The target was the ATP synthase F1 complex delta/epsilon subunit N-terminal domain-containing protein from the Parcubacteria group.

Target sequence (residues cited without a prefix): MMKLQVISLKGLEFDGKISSLNLKTTAGEITVLDNHRPLITRLAKGQAVVIKENGEKMSFEIGLGFLEVSERNQATILASQSKLF

Starting antibody Fv (heavy chain H: and light chain L:, each numbered sequentially): VH: DVQLQESGPSLVKPSQTLSLTCSVTGDSASRKVWSWIRKFPGNRLEYMGYVYGDDDTDYNPSLKSRISITRDTSKNQYYLDLNSVTTEDTATYYCANYFFDYWGQGTLVTVSA VL: DIVLTQSPATLSVTPGNSVSLSCRASQSVDDVLHWYQQKSHESPRLLIKADNIRASGIPSRFSGSGSGTDFTLSINSVETEDFGMYFCQQLDTDLSTFGGGTKLEIK

Structure prediction before any mutation:
Amino acid sequence: MMKLQVISLKGLEFDGKISSLNLKTTAGEITVLDNHRPLITRLAKGQAVVIKENGEKMSFEIGLGFLEVSERNQATILASQSKLF
Amino acid sequence: DVQLQESGPSLVKPSQTLSLTCSVTGDSASRKVWSWIRKFPGNRLEYMGYVYGDDDTDYNPSLKSRISITRDTSKNQYYLDLNSVTTEDTATYYCANYFFDYWGQGTLVTVSA
Amino acid sequence: DIVLTQSPATLSVTPGNSVSLSCRASQSVDDVLHWYQQKSHESPRLLIKADNIRASGIPSRFSGSGSGTDFTLSINSVETEDFGMYFCQQLDTDLSTFGGGTKLEIK
Repeated sequence: MMKLQVISLKGLEFDGKISSLNLKTTAGEITVLDNHRPLITRLAKGQAVVIKENGEKMSFEIGLGFLEVSERNQATILASQSKLF
Repeated sequence: DVQLQESGPSLVKPSQTLSLTCSVTGDSASRKVWSWIRKFPGNRLEYMGYVYGDDDTDYNPSLKSRISITRDTSKNQYYLDLNSVTTEDTATYYCANYFFDYWGQGTLVTVSA
Repeated sequence: DIVLTQSPATLSVTPGNSVSLSCRASQSVDDVLHWYQQKSHESPRLLIKADNIRASGIPSRFSGSGSGTDFTLSINSVETEDFGMYFCQQLDTDLSTFGGGTKLEIK
């Protein structure tokens, strides 16, 4: 199960297991699922939608920043700001 | 636990290319996104740009025609090239991470004939 | 471009007194305003991040406040080690910008 950390200038905003992450990049909208290929990419401002391990949906308003997906099934969002709905 | 160190020549002639290296040690998630900033005489700070991922960049539009920021991941080094310099490019140059909580010590570059 | 205007340009203070430094943005800035201290021959030191959060290791006499276009750095009971330059920075746009600085000096 993929792990997600959301880190903003204010600190750690989320840390937990997820089934999917949908967000906007400067190259377009992407959805990250379990075992996604490693990448690092620039984020566009907008909504990130997370489906948690238990099926619950959560959304963040994400500022400018970066997404990293590691070889170890970990996603990290580094954003100037993040607001949970 | 990230340390940054700028290096390069302290004197560059007008019309030449200013070339600096940022050497990074330590471990950090921000290690993959590196910025260059300069401080002019008179204490004005200017953000220059950053490099990330597979050599993707984002540059200050005022420098876009003259600037190149690149990296060598095997050496943990990041490079600034500023072409066609004038005396107005005299400044202290810094590298920093994406959130600007780690800065190098800075290196003064003087552009003079 | 977002222009940050810092005032005053120079602030003279007797140690032990409190001061406030102003940073005004030309457009609203949402939770991405930093404050830095820079002493002679040193690199900038992050004091306050995200408008009002003290960076690690920063004494409690430093605080940030404000929102939108008007931001304040407050220093309670100024100490001799606090003299130097202070800068604000915004990261709300594709192009980060800095204020022109306030010099804090001994009266």

All structures were predicted, and each reported effect rests on a computed assessment of the interface rather than a measurement.

Step 1 combined H:Val33Ala in CDR-H1, H:Asp58Ser in CDR-H2 and L:Asp30Thr in CDR-L1. H:Val33 had packed on the target's Phe66, H:Asp58 had formed a salt bridge with Arg42, and L:Asp30 had grazed Gln81. Predicted affinity was about the same as that of the starting design, which remained the incumbent. Alanine still reached Phe66, while serine only brushed Arg42 and threonine lay lightly against Lys45 and Gln81. L:Asp31 gained hydrogen bonds to Ser80 and Gln81, and L:Ala50 left Leu9. The Arg42 salt bridge appeared dispensable, although the accompanying changes could have masked its loss.

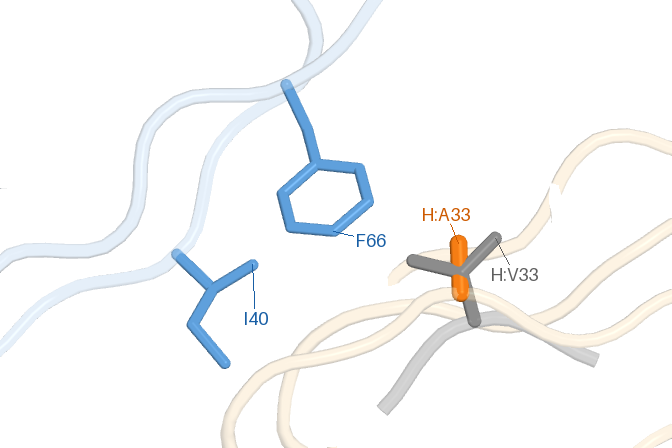
H:Val33Ala near Ile40 and Phe66, with the old side chain in gray, the new one in orange and target residues in blue. Each close-up shows one of several predicted models, with close polar atoms joined by dashes; the discussion ignores those that don't recur across predictions.

Step 2 introduced H:Val33Trp alone, at the valine that rested on Phe66. The variant was expected to bind more weakly than the incumbent and was set aside. It could not be placed reliably on the target, so no new contacts could be read. An indole was plausibly too large for a space that had accepted valine and alanine.

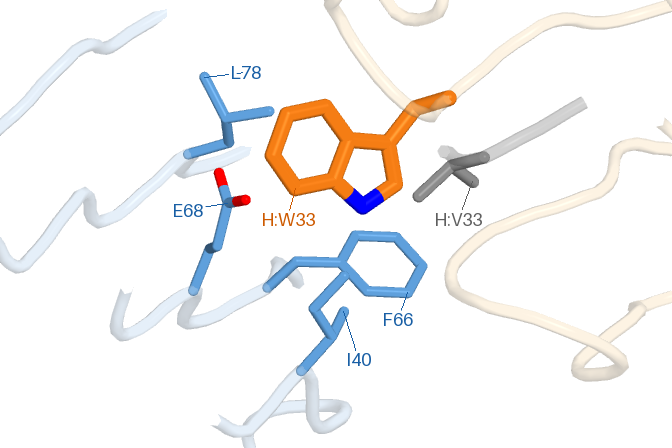
H:Val33Trp with the target's Ile40, Phe66, Glu68 and Leu78.

Step 3 made L:Asp30Leu, replacing an aspartate in marginal contact with Gln81. Next to the incumbent, the variant was predicted to bind about equally well, and it was not adopted. Leucine likewise only skimmed Gln81, suggesting that this position was too peripheral for its charge to matter much.

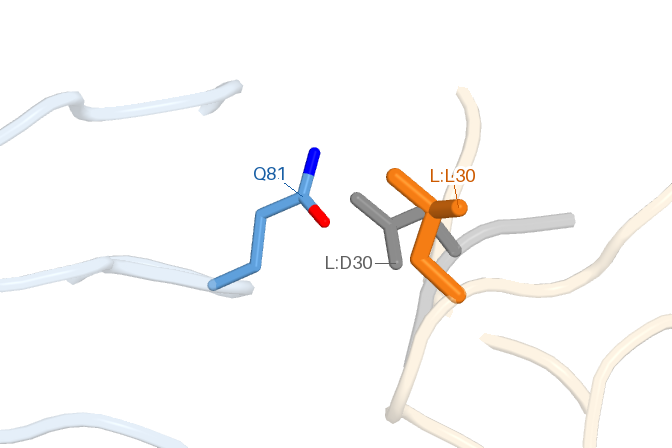
L:Asp30Leu beside the target's Gln81.

In step 4, L:Asp31Glu lengthened a CDR-L1 residue that had packed against Lys10 and formed a salt bridge with it. Modelled binding moved neither clearly up nor down, and the incumbent stood. Glutamate left Lys10 for slight contact with Ser82 and Lys83. H:Tyr98 gained a hydrogen bond to the Gly65 backbone and packing on Ser80, while other light-chain contacts with Leu9, Lys45 and Ser80 were lost. These gains and losses may have offset one another.

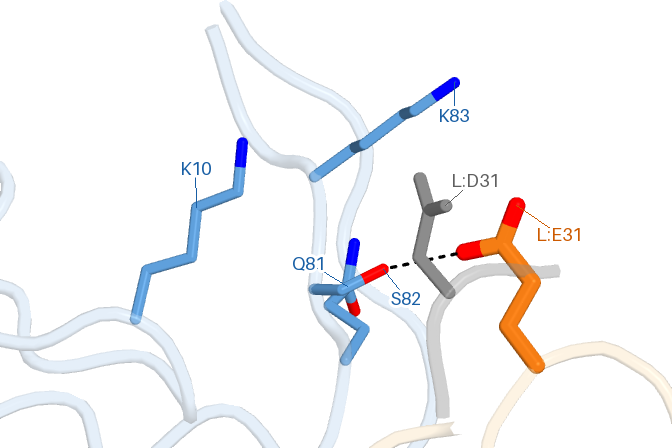
L:Asp31Glu with the target's Lys10, Gln81, Ser82 and Lys83.

Step 5 combined H:Val33Tyr, L:Asp30Glu and L:Val32Arg. H:Val33 had contacted Phe66, L:Asp30 had just reached Gln81, and L:Val32 in CDR-L1 had packed on Leu9, Ser80 and Gln81. With these mutations, affinity was predicted to fall sharply, and they were discarded. No dependable binding mode emerged. Tyrosine may have crowded Phe66, as proposed for tryptophan, and a long cationic arginine may have fitted poorly beside Leu9, but the effects could not be separated.

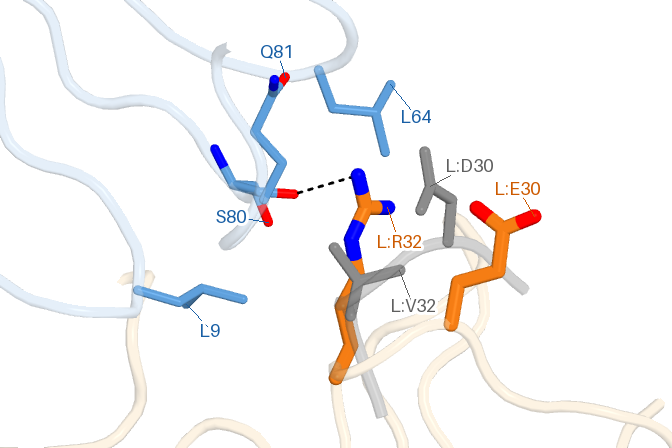
L:Val32Arg and L:Asp30Glu with the target's Leu9, Leu64, Ser80 and Gln81.

Step 6 made H:Ala29Val at a CDR-H1 position with no persistent target contact. Predicted affinity was diminished relative to the incumbent, which was kept. The variant's placement was uncertain, and the contacts offered no explanation. The branched side chain might have disturbed the loop carrying H:Lys32, the salt-bridge partner of Glu68.

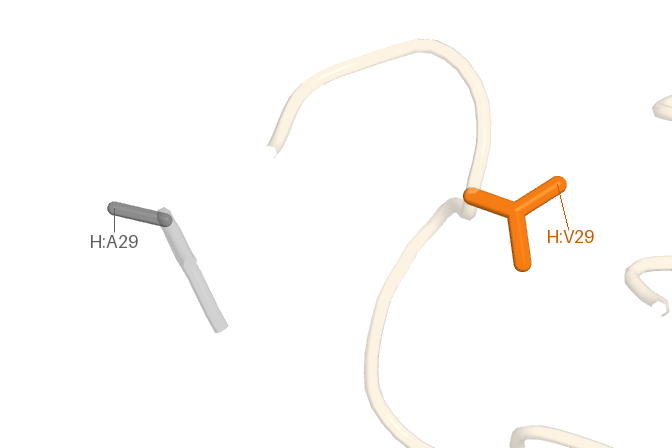
H:Ala29Val, with the variant laid onto the earlier design's pose and no target residue near enough to be drawn.

Step 7 introduced L:Asp31Phe at the aspartate paired with Lys10. The variant was expected to bind less tightly than the incumbent and was dropped. The ring packed on Lys45, Gly63 and Gln81, and L:Ala50 lost Leu9. Because glutamate had also given up the Lys10 salt bridge without an evident penalty, the likelier cause was aromatic bulk or the removal of negative charge from a region rich in target lysines.

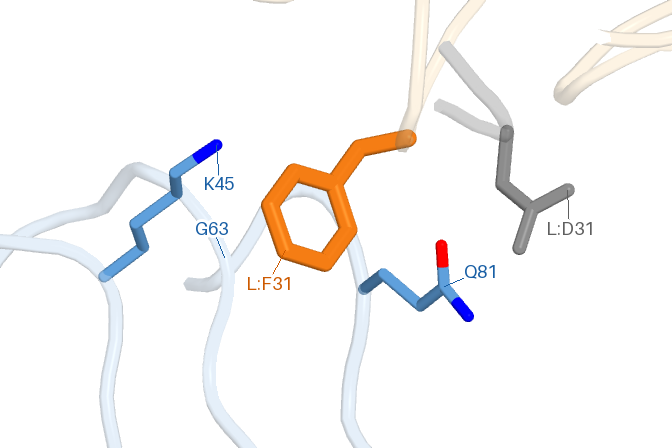
L:Asp31Phe with the target's Lys45, Gly63 and Gln81, the old binder being laid onto the new pose.

In step 8, H:Tyr52Arg replaced a CDR-H2 tyrosine that had packed on Arg42 and Phe66. The variant was predicted to bind worse than the incumbent and was not retained. Arginine lay against Ile40 and Thr41, with its positive charge close to Arg42. H:Asp54 picked up Ile40, but H:Tyr98 lost Gly65 and L:Ala50 lost Leu9. Removal of the aromatic packing was probably costly, and charge repulsion may have added to the cost.

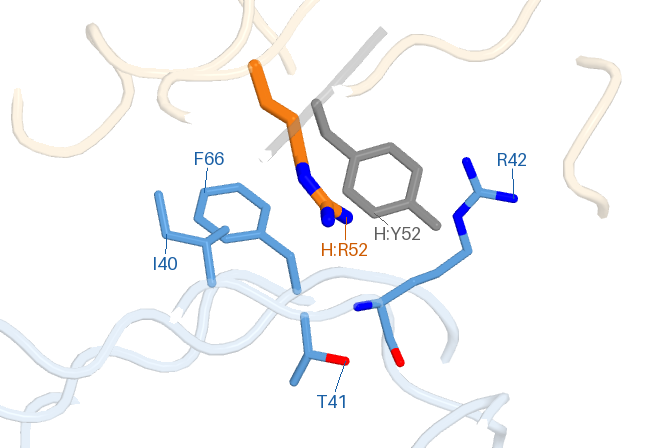
H:Tyr52Arg with the target's Ile40, Thr41, Arg42 and Phe66.

Step 9 made H:Tyr98Trp in CDR-H3, where tyrosine had rested on Gly65 and Phe66. Modelled binding moved upward, and the variant became the incumbent. Tryptophan kept those contacts and extended to Leu64, Ala79 and Ser80. With no side chain at Gly65 and only a methyl at Ala79, this patch of the target's strands probably left room for a broader ring to bury more nonpolar surface.

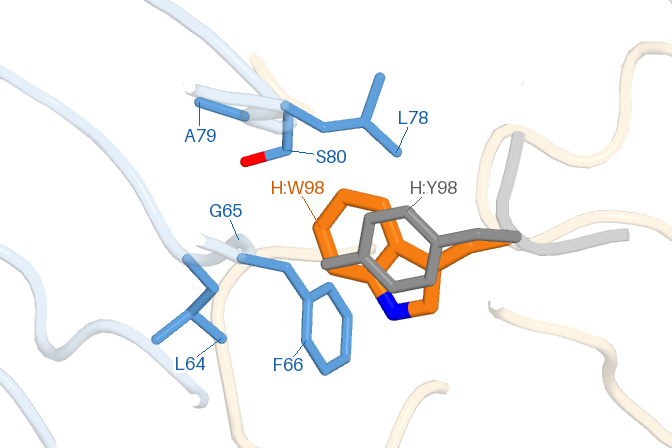
H:Tyr98Trp with the target's Leu64, Gly65, Phe66, Leu78, Ala79 and Ser80.

Step 10 combined H:Trp98Ile, L:Asp30Ser and the framework mutation L:Lys49Tyr. The tryptophan had covered Leu64 to Phe66, Ala79 and Ser80, whereas L:Asp30 and L:Lys49 had only brushed Gln81 and Leu9, respectively. Affinity was predicted to decrease, so the incumbent stayed. The binder shifted on the target, with isoleucine reaching only Phe66 and serine making no lasting contact. L:Tyr49 and H:Asp101 packed on Leu9, but L:His34 lost Leu9, H:Phe99 lost Ser8 and L:Ile53 lost Lys10. Removal of the indole was a plausible cause, though this step did not isolate it.

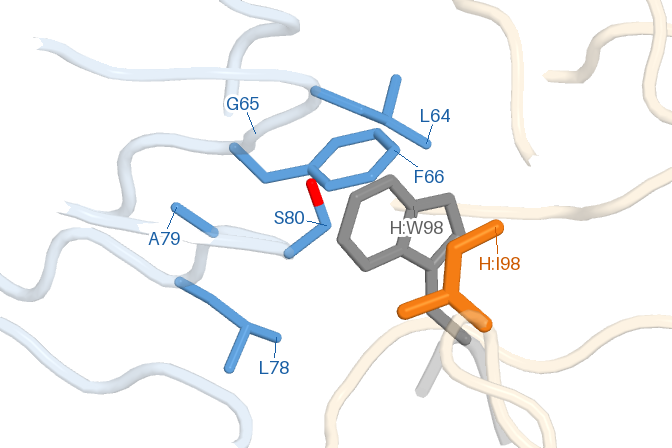
H:Trp98Ile with the target's Leu64, Gly65, Phe66, Leu78, Ala79 and Ser80.

Step 11 made H:Arg31Thr in CDR-H1, where arginine had no stable contact with the target. Computed affinity remained near that of the incumbent, and the mutation was not carried forward. Threonine did not engage the target either, consistent with a position that contributed little.

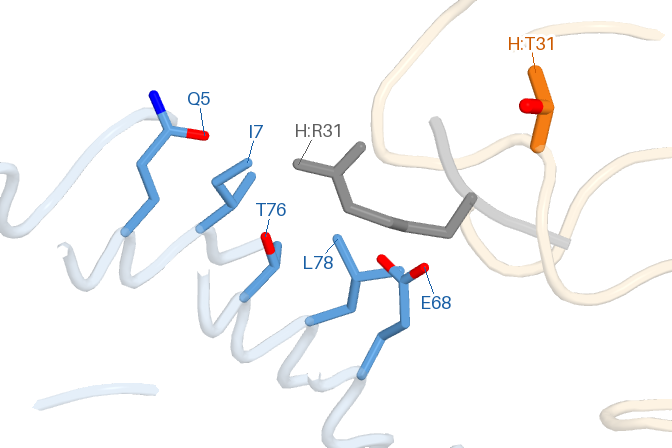
H:Arg31Thr with the target's Gln5, Ile7, Glu68, Thr76 and Leu78.

Step 12 altered CDR-H2 with H:Tyr52Asp, H:Gly53Lys and H:Asp56Glu. H:Tyr52 had packed on Arg42 and Phe66, H:Gly53 had grazed Ile40, and H:Asp56 had made no consistent contact. The variant was expected to bind far more weakly than the incumbent and was rejected. Its position on the target could not be established with confidence. Loss of the tyrosine ring and replacement of a loop glycine by a long side chain were both possible contributors.

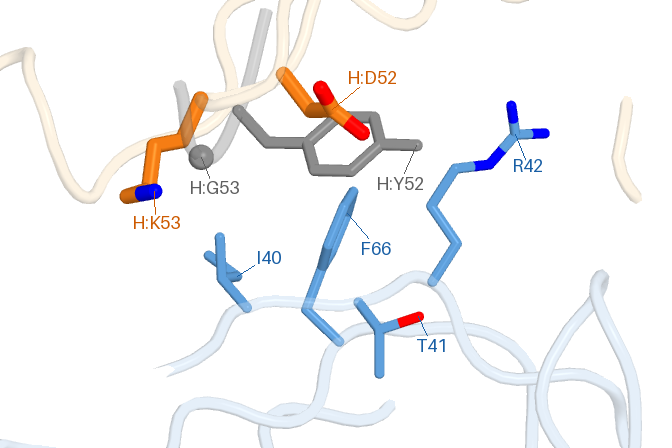
H:Tyr52Asp and H:Gly53Lys with the target's Ile40, Thr41, Arg42 and Phe66.

In step 13, L:Asp92Trp replaced a CDR-L3 aspartate that had engaged Lys45 through a salt bridge and a backbone hydrogen bond. The variant was predicted to bind about as well as the incumbent, which was left unchanged. Tryptophan preserved the backbone bond and packed on Lys45. L:Asp30 and L:Asp31 gained hydrogen bonds to Gln81, L:Asp30 paired with Lys83, and H:Trp98 lost Ser80. The new packing and polar contacts apparently compensated for the missing salt bridge.

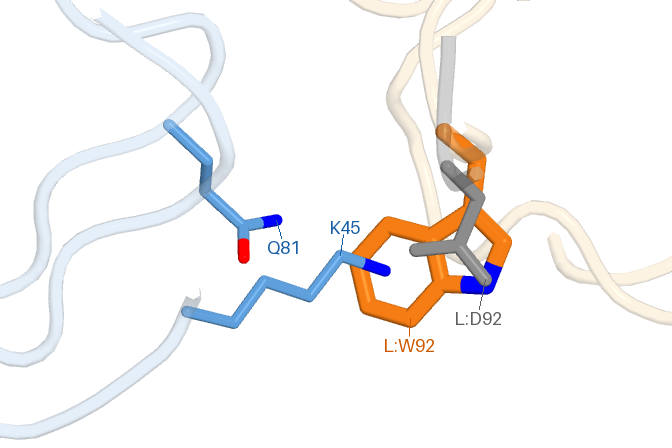
L:Asp92Trp with the target's Lys45 and Gln81.

Step 14 made H:Trp98Ile alone, removing the ring that spanned Leu64 to Phe66, Ala79 and Ser80. Modelled binding moved downward, and tryptophan was kept. Isoleucine again touched only Phe66. This mutation was therefore sufficient for a decline without the light-chain changes of step 10, suggesting that the patch required a broad, flat side chain and not merely a hydrophobic one.

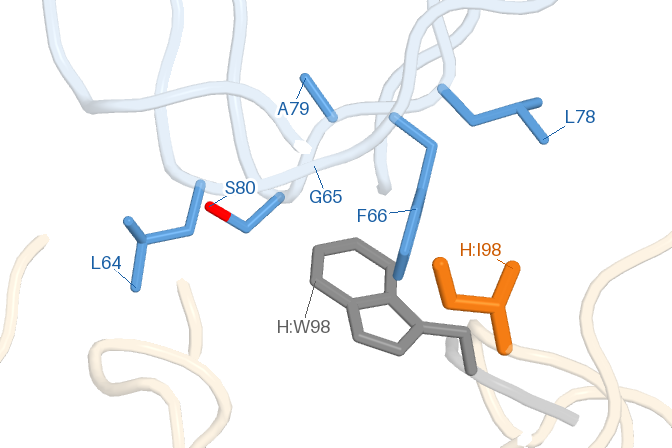
H:Trp98Ile as a single mutation, with the target's Leu64, Gly65, Phe66, Leu78, Ala79 and Ser80.

Step 15 introduced H:Asp58Tyr at the CDR-H2 aspartate that formed a salt bridge with Arg42. Affinity was predicted to increase, and the variant, which also carried H:Trp98, became the incumbent. Tyrosine made no sustained contact with the target, so the contacts did not explain the gain. As in step 1, the salt bridge from this position seemed unnecessary.

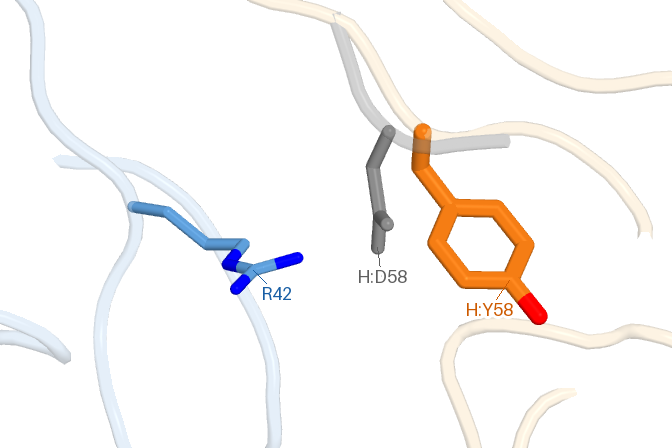
H:Asp58Tyr near the target's Arg42.

Step 16 made L:Ala50Asp in CDR-L2, where the incumbent's alanine packed on Lys10. Predicted affinity was greatly diminished, and the mutation was discarded. Aspartate formed no salt bridge with Lys10 and only skimmed Ser80. H:Trp98 lost Leu64 and Gly65, and H:Tyr52 lost Thr41. A carboxylate was probably hard to accommodate in this close-fitting site, and it appeared to unsettle the heavy-chain packing as well.

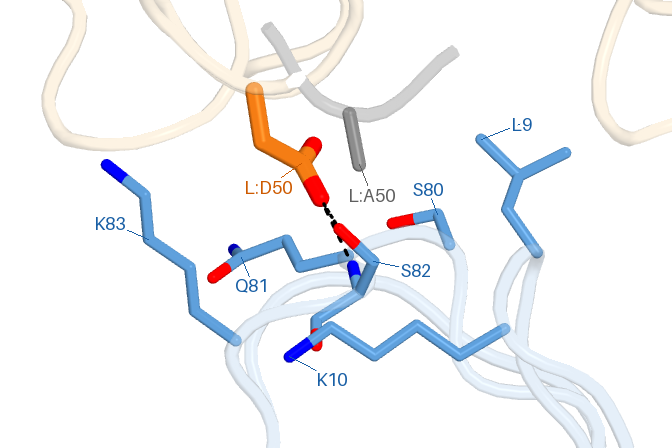
L:Ala50Asp with the target's Leu9, Lys10, Ser80, Gln81, Ser82 and Lys83.

In step 17, H:Tyr52Ser removed a ring that by then packed on Thr41, Arg42 and Phe66. The variant was expected to bind more weakly than the incumbent and was not adopted. Serine retained only Phe66. H:Asp54 packed on Ile40 and hydrogen-bonded to its backbone, but H:Trp98 lost Ala79, L:Ala50 lost Lys10 and L:Leu91 lost Leu9. Since variants with positive, negative and neutral replacements had all declined, loss of the ring was the simplest shared explanation.

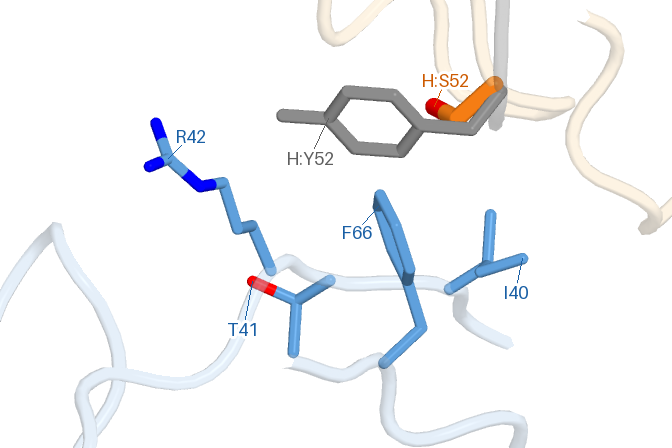
H:Tyr52Ser with the target's Ile40, Thr41, Arg42 and Phe66.

Step 18 combined H:Phe99Leu and H:Phe100Leu in CDR-H3 with L:Asp92Trp. H:Phe99 had packed on Ile7, Ser8, Leu9, Leu78 and Ala79, H:Phe100 had no regular target contact, and L:Asp92 had held Lys45 by a salt bridge and a backbone hydrogen bond. The variant was predicted to bind better than the incumbent and replaced it. H:Leu99 kept Ser8, Leu9 and Leu78, H:Leu100 stayed off the target, and L:Trp92 packed on Lys45 while keeping the backbone bond. H:Trp98 gained Leu78, H:Tyr52 gained Ile40, and H:Asp101 packed on Leu9, which L:Leu91 left. The smaller leucines may have let CDR-H3 settle more closely. L:Asp92Trp had been roughly neutral alone in an earlier background, but no single mutation could be credited.

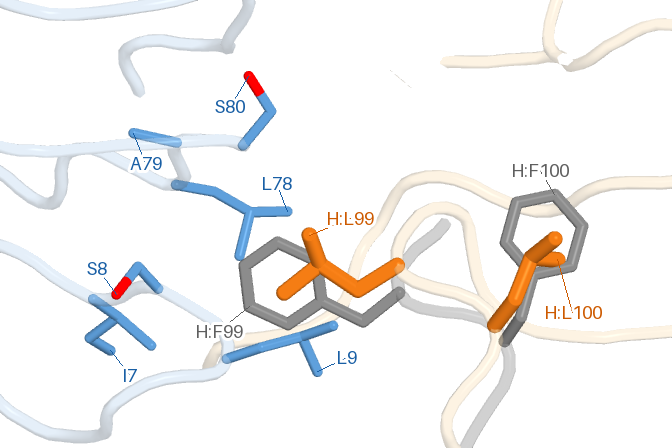
H:Phe99Leu and H:Phe100Leu with the target's Ile7, Ser8, Leu9, Leu78, Ala79 and Ser80.

The best design overall carried H:Asp58Tyr, H:Tyr98Trp, H:Phe99Leu, H:Phe100Leu and L:Asp92Trp. It was predicted to bind far better than the starting design, with a confidently modelled interface.

Final sequence: VH: DVQLQESGPSLVKPSQTLSLTCSVTGDSASRKVWSWIRKFPGNRLEYMGYVYGDDDTYYNPSLKSRISITRDTSKNQYYLDLNSVTTEDTATYYCANWLLDYWGQGTLVTVSA VL: DIVLTQSPATLSVTPGNSVSLSCRASQSVDDVLHWYQQKSHESPRLLIKADNIRASGIPSRFSGSGSGTDFTLSINSVETEDFGMYFCQQLWTDLSTFGGGTKLEIK

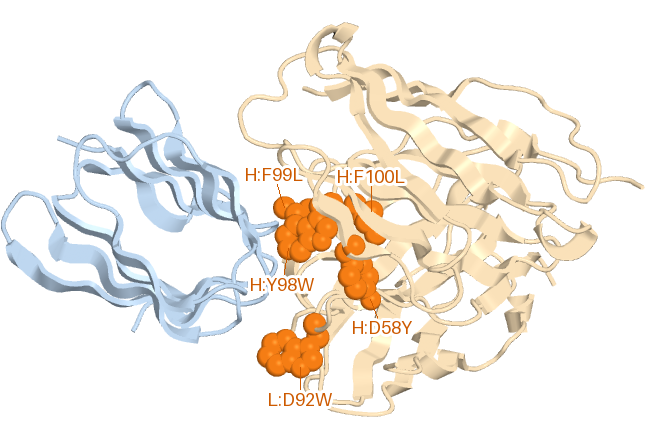
The whole final complex, with the target in pale blue, the binder in pale orange and side chains that differ from the start as orange spheres.

The predictions favored a largely nonpolar core around the target's Phe66 and Leu9. Tryptophan at H:98 covered Leu64 to Phe66 and Leu78 to Ser80, while tyrosine at H:52 spanned Ile40 to Arg42 and Phe66. A small side chain at H:33 and the untested H:Tyr50 completed the packing on Phe66. Leucine at H:99, favored as part of a combination, met Leu9 and Leu78, and compact residues at L:32 and L:50 lay against Ser80 and Lys10, respectively. Tyrosine at H:58 was favored without an identifiable contact.

Around this core, the best design paired H:Lys32 with Glu68, and L:Asp30, L:Asp31 and L:Asp94 with Lys83, Lys10 and Arg42, respectively, although the salt bridges that were tested proved individually replaceable. The predictions disfavored losing the ring at H:52 or H:98, placing a large aromatic at H:33 or L:31, putting valine at H:29, and introducing a carboxylate at L:50.